Substitutions in a minibinder against the methyltransferase RsmD

The surface covered by the binder consisted of two helices and their adjoining loops, with exposed nonpolar side chains bordered by charged ones. It belonged to the bacterial 16S rRNA (guanine(966)-N(2))-methyltransferase RsmD, and the binder was a 66-residue miniprotein. All structures and outcomes here reflect a computed view of the interface, and none was measured in a laboratory.

Target sequence: MRIIAGQYKGRRLKTLDGLQVRPTSDRLRETVFNILAPRIVEARVLDLCAGSGAMGIEALSRGAAFVTFIEQNRRAHQTISDNLKHCGIIDSVRVINRDALTALKYLGEHGAQFDLMYFDPPYDAEVYSPVLWLIAKSRLLAADGWLLVEHRRSSPLPESYGALSRFRELPQGETQLSFYRCNTEEGN

Starting binder sequence: RILTAEEAFDAFEAALDELLEDRDEDNPRIRSVTARESADGRGRFIITYRPDGDDDDERQLVFFYR

In silico complex, binder last:
């Protein structure tokens, strides 16, 4: 797995378990960041269930101001740290080794906000609704921010979680990305 | 009465906040948080936790919704 573009282009990243069967591939990552291109420079980014950290590191490479990585799994958390070190990334990052809900509550209590959130839990983790409701009921997502959720295409997510509404879908084989933003009563 | 998903989440979040109040990073009270939805559209939020961080005393809080 390699960083596709930007400051760290071509840097090789460690992957989990040696052989990644699920292809959150260079192709999906490239498509995502082509869509995000108008929004990534100076963005505050959350990589939630970060795995190897590939999404968050790509964001940094393309000019994000700061990336927070959340990963519950100790081995995956170490992989993120190793990849950051390999890329020479020493600032503009925060890595939290906690479950998603605990980390989000902590971040909210400390007034954190994000312009972009990427949420890619294990497909069988059964955490979509609690996490999306928590984000919807919090101030974590900036008013003009986007939440991207990677899930099975065969397991669709609701169109809304309170004021948090889906505005875009991107199918990629058996995977789907759903794009959410907060609707304001003033309209956008 | 059957709660909406939002009402069930509000109750779930209140319970989550209470359990997080005395958290110990080395021995957290919360073991897992999940949600399940049955084929008939009913769902639930589930908190699995230890009241005093004791591995032998694991309990669940369940919040049903439709």
């Amino acid at each position: 797995m390699r960083i596709i573009a930007g400051q760290y282009k071509g840097r090789r990243l460690k992957t989990l378990d040696g052989l990644q069967v699920r292809p959150t591939s260079d192709r999906l990552r490239e498509t995502v960041f082509n869509i995000l291109a108008p929004r990534i420079v100076e963005a505050r980014v959350l990589d939630l269930c970060a795995g190897s950290g590939a999404m968050g590191i790509e964001a940094l490479s393309r000019g994000a101001a700061f990336v927070t990585f959340i990963e519950q799994n100790r081995r995956a958390h170490q992989t993120i740290s190793d990849n950051l070190k390999h890329c020479g990334i020493i600032d503009s990052v925060r890595v939290i080794n906690r479950d998603a809900l605990t980390a989000l509550k902590y971040l909210g209590e400390h007034g954190a906000q994000f312009d972009l959130m990427y949420f890619d839990p294990p497909y069988d983790a059964e955490v979509y609704s609690p996490v999306l409701w928590l984000i919807a009921k919090s101030r974590l997502l900036a008013a003009d921010g986007w939440l991207l959720v990677e899930h099975r295409r065969s397991s669709p997510l609701p169109e809304s979680y309170g004021a948090l509404s889906r505005f875009r879908e991107l199918p990629q084989g058996e995977t789907q990305l759903s794009f959410y933003r907060c609707n304001t009563e003033e309209g956008n | 009465r059957i709660l909406t998903a939002e009402e069930a989440f509000d109750a779930f979040e209140a319970a989550l906040d209470e359990l997080l109040e005395d958290r110990d990073e080395d021995n957290p009270r919360i073991r897992s948080v999940t949600a399940r939805e049955s084929a008939d559209g009913r769902g639930r939020f589930i908190i699995t936790y230890r009241p005093d961080g004791d591995d032998d005393d694991e309990r669940q809080l369940v919040f049903f919704y439709r």

In the starting model, the binder presented its first helix and part of its sheet to the target. Along the helix, Ala5, Glu6, Phe9 and Phe12 lay against the target's Pro130 to Lys137 stretch, while acidic side chains reached its Lys105 and Lys137. The binder's first strand, from Val33 to Arg36, ran past the target's Leu101 and Glu126, and Phe45 projected from the second strand. Each variant was made from the best design so far and compared with it. Substitutions always refer to the binder.

1. Phe45Gln, in the second strand, likely made the binder much looser than the starting design. The phenylalanine ring had rested on the target's Ser129, Pro130 and Trp133, and with glutamine there the complex could no longer be modelled reliably. Proline and tryptophan rings are good partners for an aromatic side chain, whereas a flexible amide covers less surface and is costly to bury. Loss of that packing was the probable cause, though the binder's own core may also have suffered. Phe45 stayed.

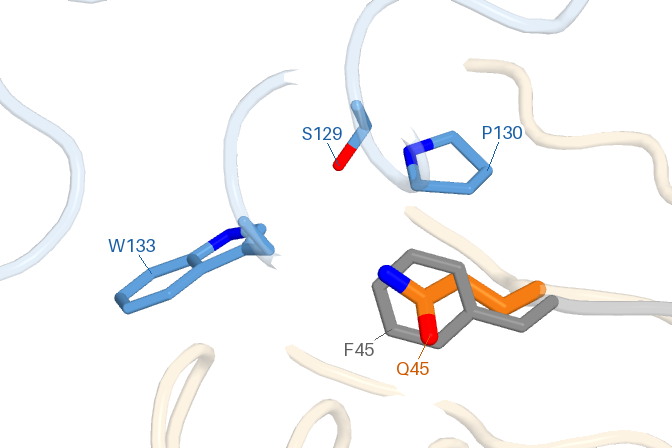
Phe45Gln is shown beside the target's Ser129, Pro130 and Trp133, with the old side chain in gray, the new one in orange and target residues in blue. Only one of the repeated predictions is pictured each time, with dashes for its possible hydrogen bonds; the text goes by what most predictions agree on, which may be fewer bonds.

2. With Ser32Lys and Thr34Phe together in the first strand, predicted binding improved. Neither serine nor lysine at position 32 made a lasting contact. Position 34 lay against the target's Glu126 both before and after, and the binder's Arg36 now packed against that glutamate too, while its Leu16 lost touch with the target's Lys105. A phenyl ring could cover more of the glutamate's aliphatic stem than threonine did, which was a plausible source of the gain, but the substitutions were not tested separately. Both were carried forward in the new best design.

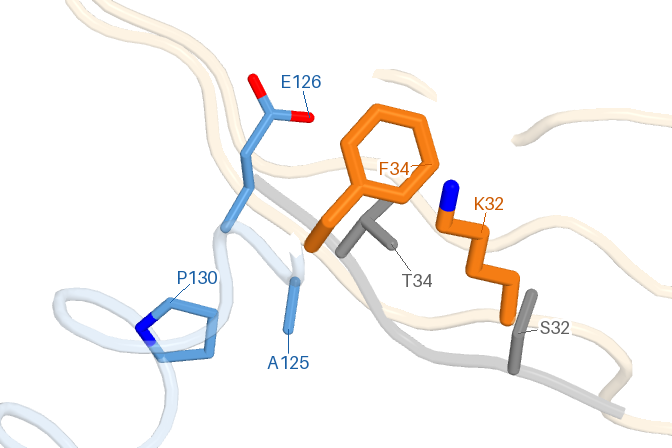
Thr34Phe and Ser32Lys are shown with the target's Ala125, Glu126 and Pro130.

3. Glu6Tyr in the helix, combined with Glu25Asp in a loop, greatly weakened the predicted interaction. Glu6 had packed against the target's Trp133 and formed a salt bridge with its Lys137. Tyrosine touched both residues but had no charge to offer the lysine. At position 25, aspartate kept the salt bridge that glutamate had made with the target's Arg98. The lost charge pair at position 6 was therefore the likelier explanation, although a cost from shortening residue 25 could not be excluded. Neither substitution was kept.

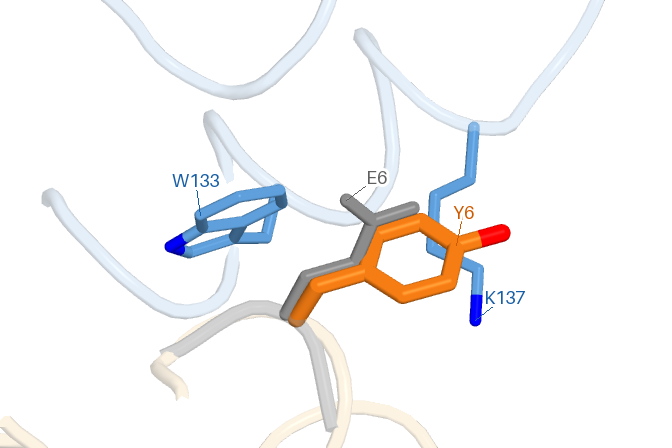
Glu6Tyr is shown with the target's Trp133 and Lys137.

4. After Asp10Trp, one turn further along the helix, modelled binding was far worse than that of the best design so far. The aspartate had formed a salt bridge with the target's Lys137, and the tryptophan merely lay against that side chain. Since this substitution came alone, it gave cleaner evidence that a large ring was a poor replacement for a carboxylate beside this lysine, presumably through lost charge, added bulk or both. Asp10 was retained.

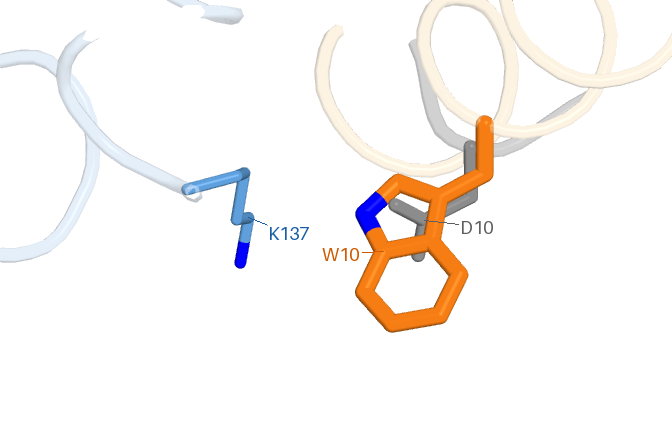
Asp10Trp is shown with the target's Lys137.

5. With Glu13Pro and Leu20Gln, both in the helix, the binder appeared in the prediction to bind much less tightly. Glu13 had been paired with the target's Lys105, and Leu20 had only grazed its Thr102. The variant gave no dependable binding position from which to read new contacts. Proline removes the charge and, lacking an amide hydrogen, interrupts a helix, so it was the natural suspect. The share due to glutamine remained unknown, and both were discarded.

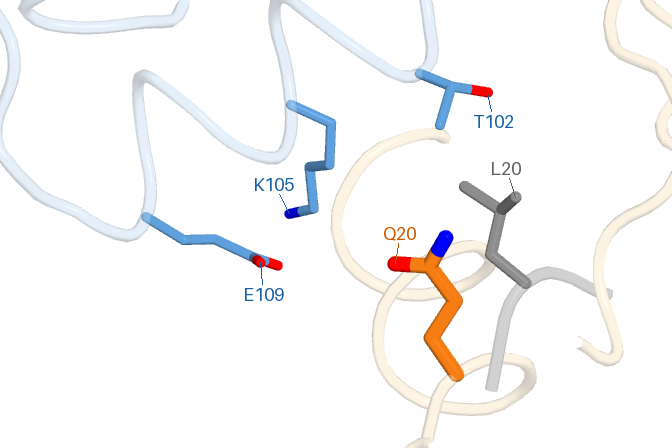
Leu20Gln is shown with the target's Thr102, Lys105 and Glu109.

6. Val62Ser, in the third strand, left predicted affinity about where it had been. Neither side chain made a persistent contact with the target. Serine is smaller, more polar and generally less suited to a strand than valine, but this far from the interface the difference apparently mattered little. The best design so far kept its valine.

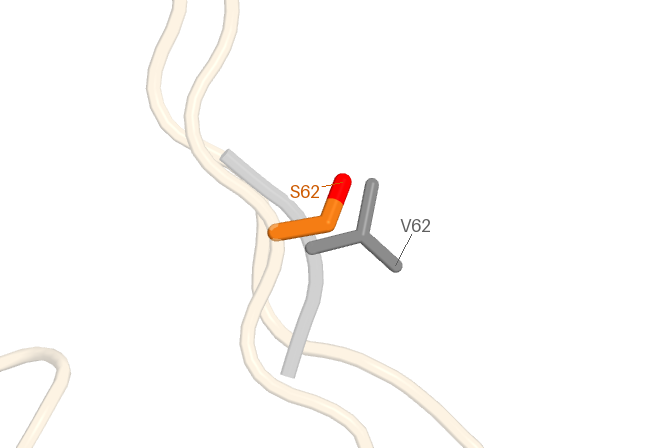
Val62Ser is shown with no target residue near enough to be drawn.

7. Ala5Glu in the helix and Val33Leu in the first strand likely made a tighter binder than the best design so far. Alanine had simply rested on the target's Trp133, whereas glutamate kept that packing and added a hydrogen bond, for which the indole NH is a suitable donor. Val33 had touched the target's Leu101 and Pro130, and leucine kept only Leu101. Elsewhere, the binder's Phe12 gained contact with Leu101, and its Arg36 stopped packing against the target's Glu126. Either the hydrogen bond or the rearranged nonpolar packing could have accounted for the improvement. Both substitutions went into the new best design.

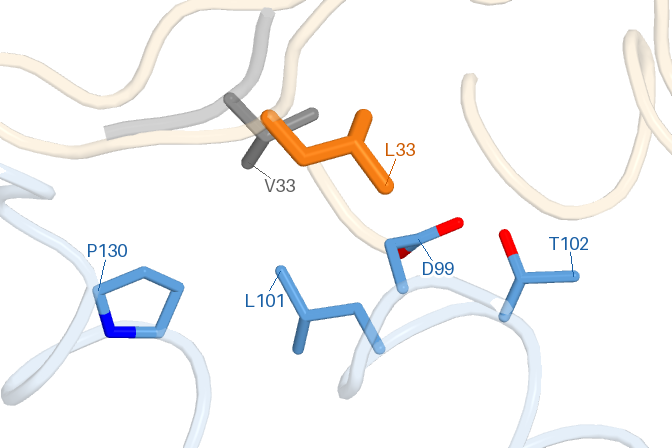
Val33Leu is shown with the target's Asp99, Leu101, Thr102 and Pro130.

8. Under Lys32Ser and Leu33Ala, computed binding was essentially preserved. Lysine had just brushed the target's Ala125, and the restored serine made no stable contact. Leucine's packing against the target's Leu101 gave way to glancing contacts of alanine with Leu101 and Val127. This suggested that neither long side chain was essential, and indirectly that Phe34 and Glu5 had mattered more in the earlier gains, although paired changes can mask each other. With no advantage to the variant, Lys32 and Leu33 stayed.

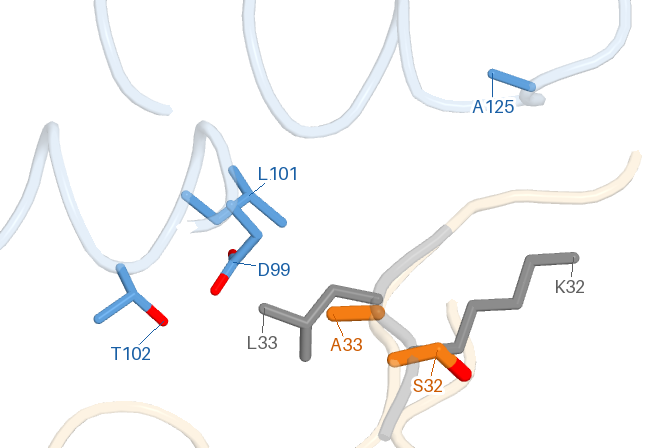
Leu33Ala and Lys32Ser are shown with the target's Asp99, Leu101, Thr102 and Ala125.

9. Glu6Phe together with Phe12Ile, both in the helix, sharply weakened the modelled interaction. Glu6 had engaged the target's Trp133 and Lys137, and Phe12 had bridged its Leu101 and Pro130. No convincing complex emerged for the variant. As with tyrosine earlier, a neutral ring at position 6 could not supply the salt bridge, while a shorter, branched isoleucine might not span the nonpolar surface that Phe12 covered. Their effects could not be separated, and neither was adopted.

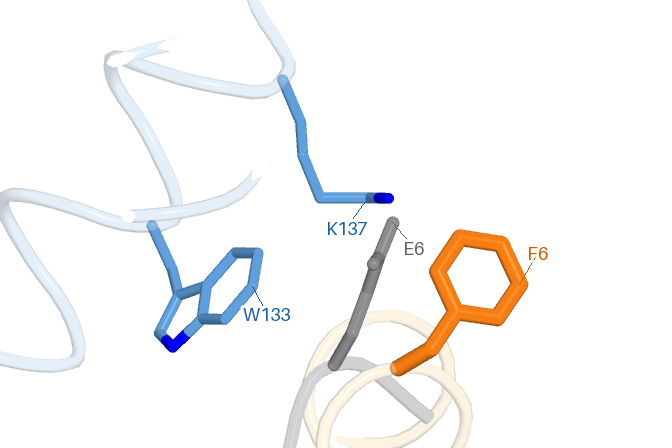
Glu6Phe is shown with the target's Trp133 and Lys137, with the variant laid onto the earlier design's pose.

10. After Glu5Leu and Phe9Arg in the helix, expected binding fell far below that of the best design so far. Glu5 had hydrogen-bonded to the target's Trp133, and Phe9 had sat amid its Pro130, Trp133, Leu134 and Lys137. Again the binder could not be placed with confidence. Leucine cannot make that side-chain hydrogen bond, but the starting design had docked with alanine there. Arginine seemed the more serious change, since it would bring a positive charge into a nonpolar site next to a lysine. Both substitutions were dropped.

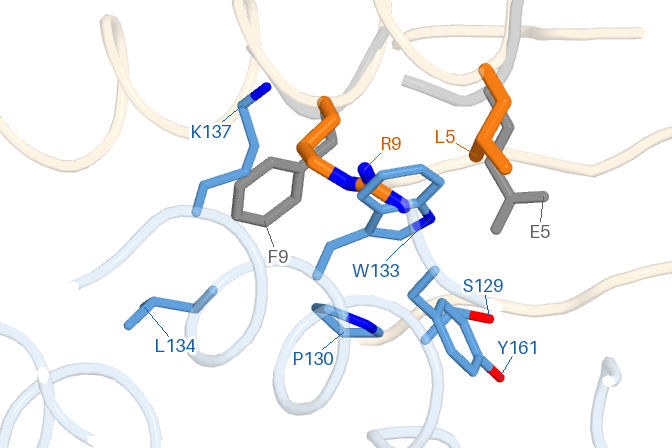
Phe9Arg and Glu5Leu, laid onto the earlier design's pose, are shown with target residues including Pro130, Trp133, Leu134 and Lys137.

11. With Leu33Pro, the binder was predicted to hold the target less tightly. Proline still packed against the target's Leu101, as leucine had, but the binder's Phe45 lost contact with the target's Trp133. Because alanine had been tolerated here, reduced size was an unlikely explanation. More probably, proline's constrained backbone distorted the first strand and shifted the neighboring strand that carried Phe45. Leu33 remained.

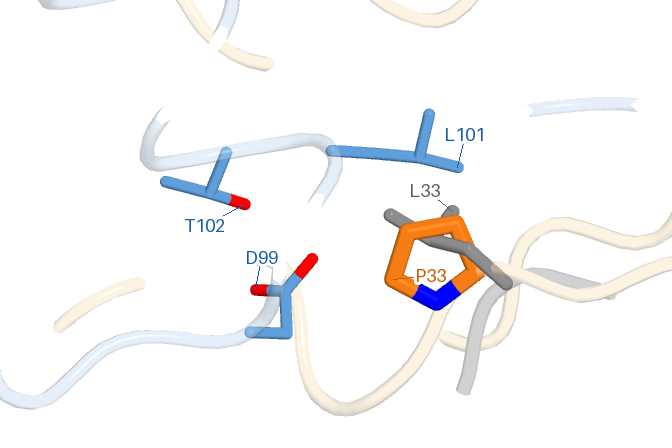
Leu33Pro is shown with the target's Asp99, Leu101 and Thr102.

12. Arg23Glu, in the loop after the helix, raised predicted affinity above that of the best design so far. Neither residue held a steady contact with the target, and the only new contact was the return of the binder's Arg36 to packing against the target's Glu126. The contacts thus offered little explanation. The target's Arg98 lay nearby, however, so reversing the charge may have turned a longer-range repulsion into an attraction. Glu23 was carried forward in the new best design.

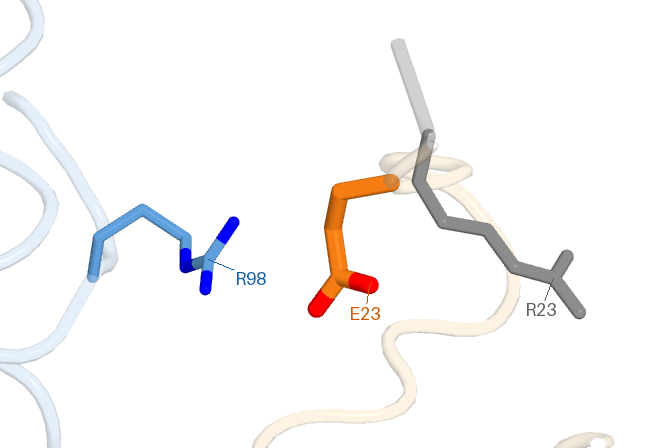
Arg23Glu is shown with the target's Arg98.

13. Ala11Glu and Glu13Asp, both in the helix, likely made the binder neither tighter nor looser. Position 11 did not engage the target with either side chain. Aspartate at position 13 maintained the salt bridge with the target's Lys105, and the binder's Leu16 regained its packing against that lysine. A lysine is long and flexible, which presumably let it reach the shorter acid. The pair was not taken forward.

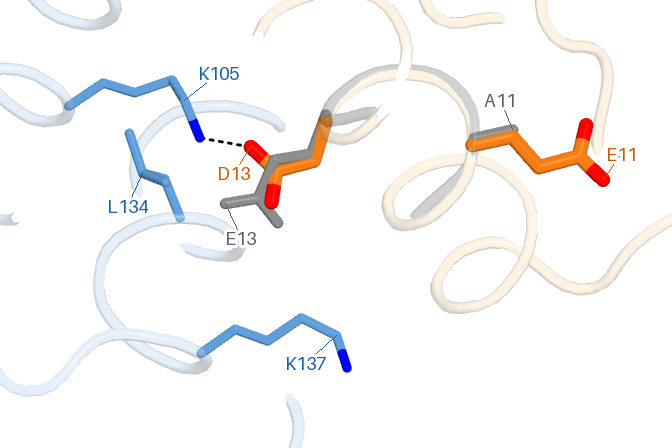
Glu13Asp and Ala11Glu are shown with the target's Lys105, Leu134 and Lys137.

14. Under Asp52Asn, in a loop, predicted binding held steady. The substitution removed a negative charge with little change in shape, and neither residue had a regular partner on the target. Acidic side chains thus seemed to matter near the target's basic residues, while one at this remote site was dispensable. The best design so far was unchanged.

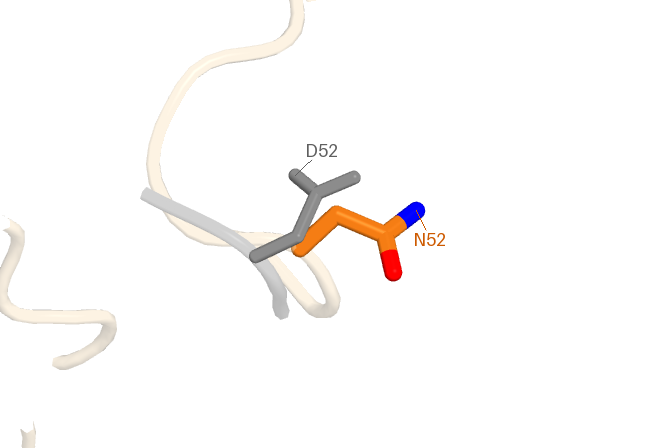
Asp52Asn is shown with no target residue within drawing range.

15. Ala11Glu, this time on its own, left the computed interaction much as it was. As in variant 13, neither alanine nor glutamate settled against the target. Although this helix position lay between the interface residues Asp10 and Phe12, its side chain apparently pointed away, so the extra charge found no partner. Ala11 was kept.

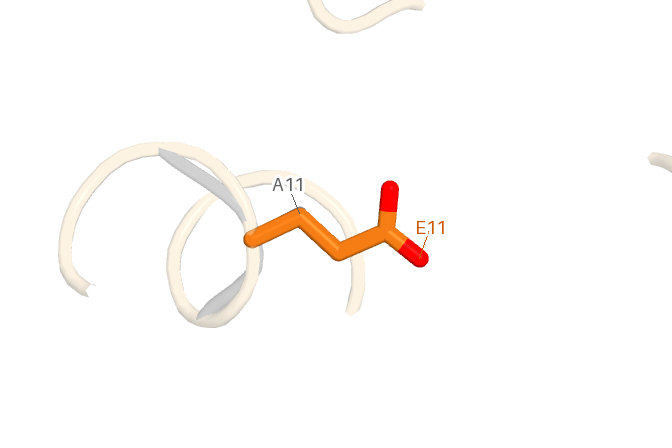
Ala11Glu is shown with no target residue close enough to appear.

16. After Glu13Asp in the helix and Asp55Pro in a loop, modelled binding was on par with that of the best design so far. Once more, Asp13 preserved the salt bridge with the target's Lys105, and the binder's Leu16 came to rest against that lysine. Position 55 stayed clear of the target before and after. Loops often accommodate proline more easily than helices or strands do, which may explain why it was tolerated here. Neither substitution was carried forward.

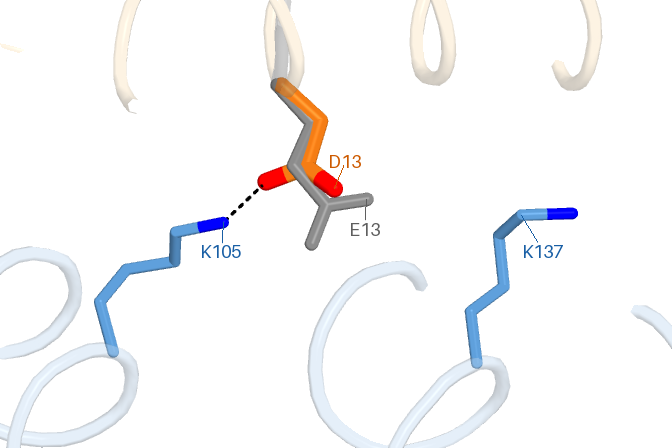
Glu13Asp is shown with the target's Lys105 and Lys137.

17. With Phe12Met in the helix and Ala35Arg in the first strand, the binder was predicted to bind far less tightly. Methionine lost the phenylalanine's contact with the target's Leu101 and only skimmed its Pro130. Arginine kept the backbone hydrogen bond between position 35 and the target's Glu126, but lay against Ser129 where alanine had packed on Pro130. The binder's Glu23 gained a salt bridge with the target's Arg98, which evidently did not compensate. Both substitutions eroded the packing around Pro130, a likely reason for the loss, though neither could be blamed alone. Both were set aside.

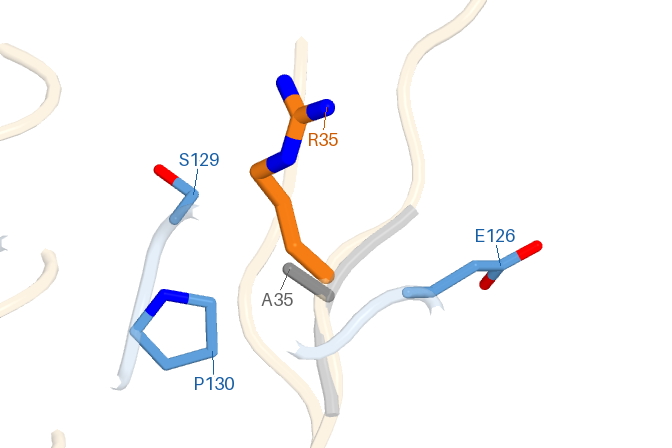
Ala35Arg is shown with the target's Glu126, Ser129 and Pro130.

The best design overall was variant 12, which carried Ala5Glu, Arg23Glu, Ser32Lys, Val33Leu and Thr34Phe. Its predicted binding was far better than that of the starting design, and its interface was modelled with confidence.

Final binder sequence: RILTEEEAFDAFEAALDELLEDEDEDNPRIRKLFARESADGRGRFIITYRPDGDDDDERQLVFFYR

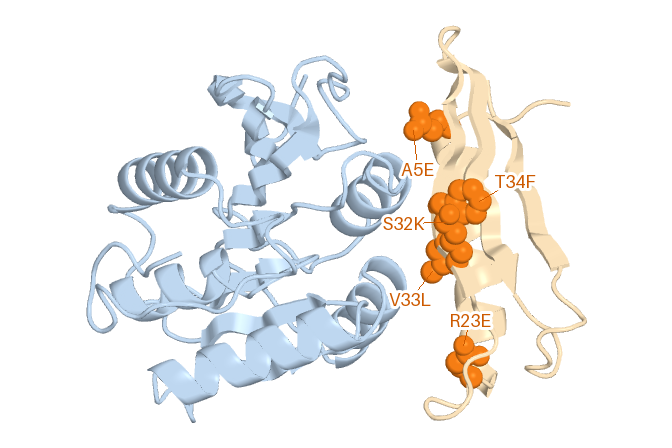
The whole final complex is shown with the target in pale blue, the binder in pale orange and the side chains that differ from the start as orange spheres.

For this target, the predictions favored an aromatic center surrounded by acidic side chains. The binder's Phe9, Phe12 and Phe45 converged on the target's Pro130 and between them covered its Leu101, Trp133 and Leu134. Every variant that replaced one of these rings fared much worse, although only Phe45 was tested alone. Around them, the models favored carboxylates on the binder: Glu6 and Asp10 for the target's Lys137, glutamate or aspartate at position 13 along with Asp17 for its Lys105, and Glu5 for hydrogen bonds to its Ser129 and Trp133. Glutamate was also preferred to arginine at position 23, near the target's Arg98. Asp17, which was never varied, also lay close to the like charge of the target's Glu109.

Along the binder's first strand, the favored arrangement had Phe34 and Arg36 against the target's Glu126, with a small Ala35 hydrogen-bonding through its backbone to that residue and fitting against Pro130. Position 33 accepted nonpolar side chains of different sizes, while the changes tried at positions 11, 52, 55 and 62 made little difference. The predictions argued against aromatic rings in place of the acids facing the target's Lys137, polar or charged side chains in the nonpolar center, and proline within the helix or strand that formed the binding face.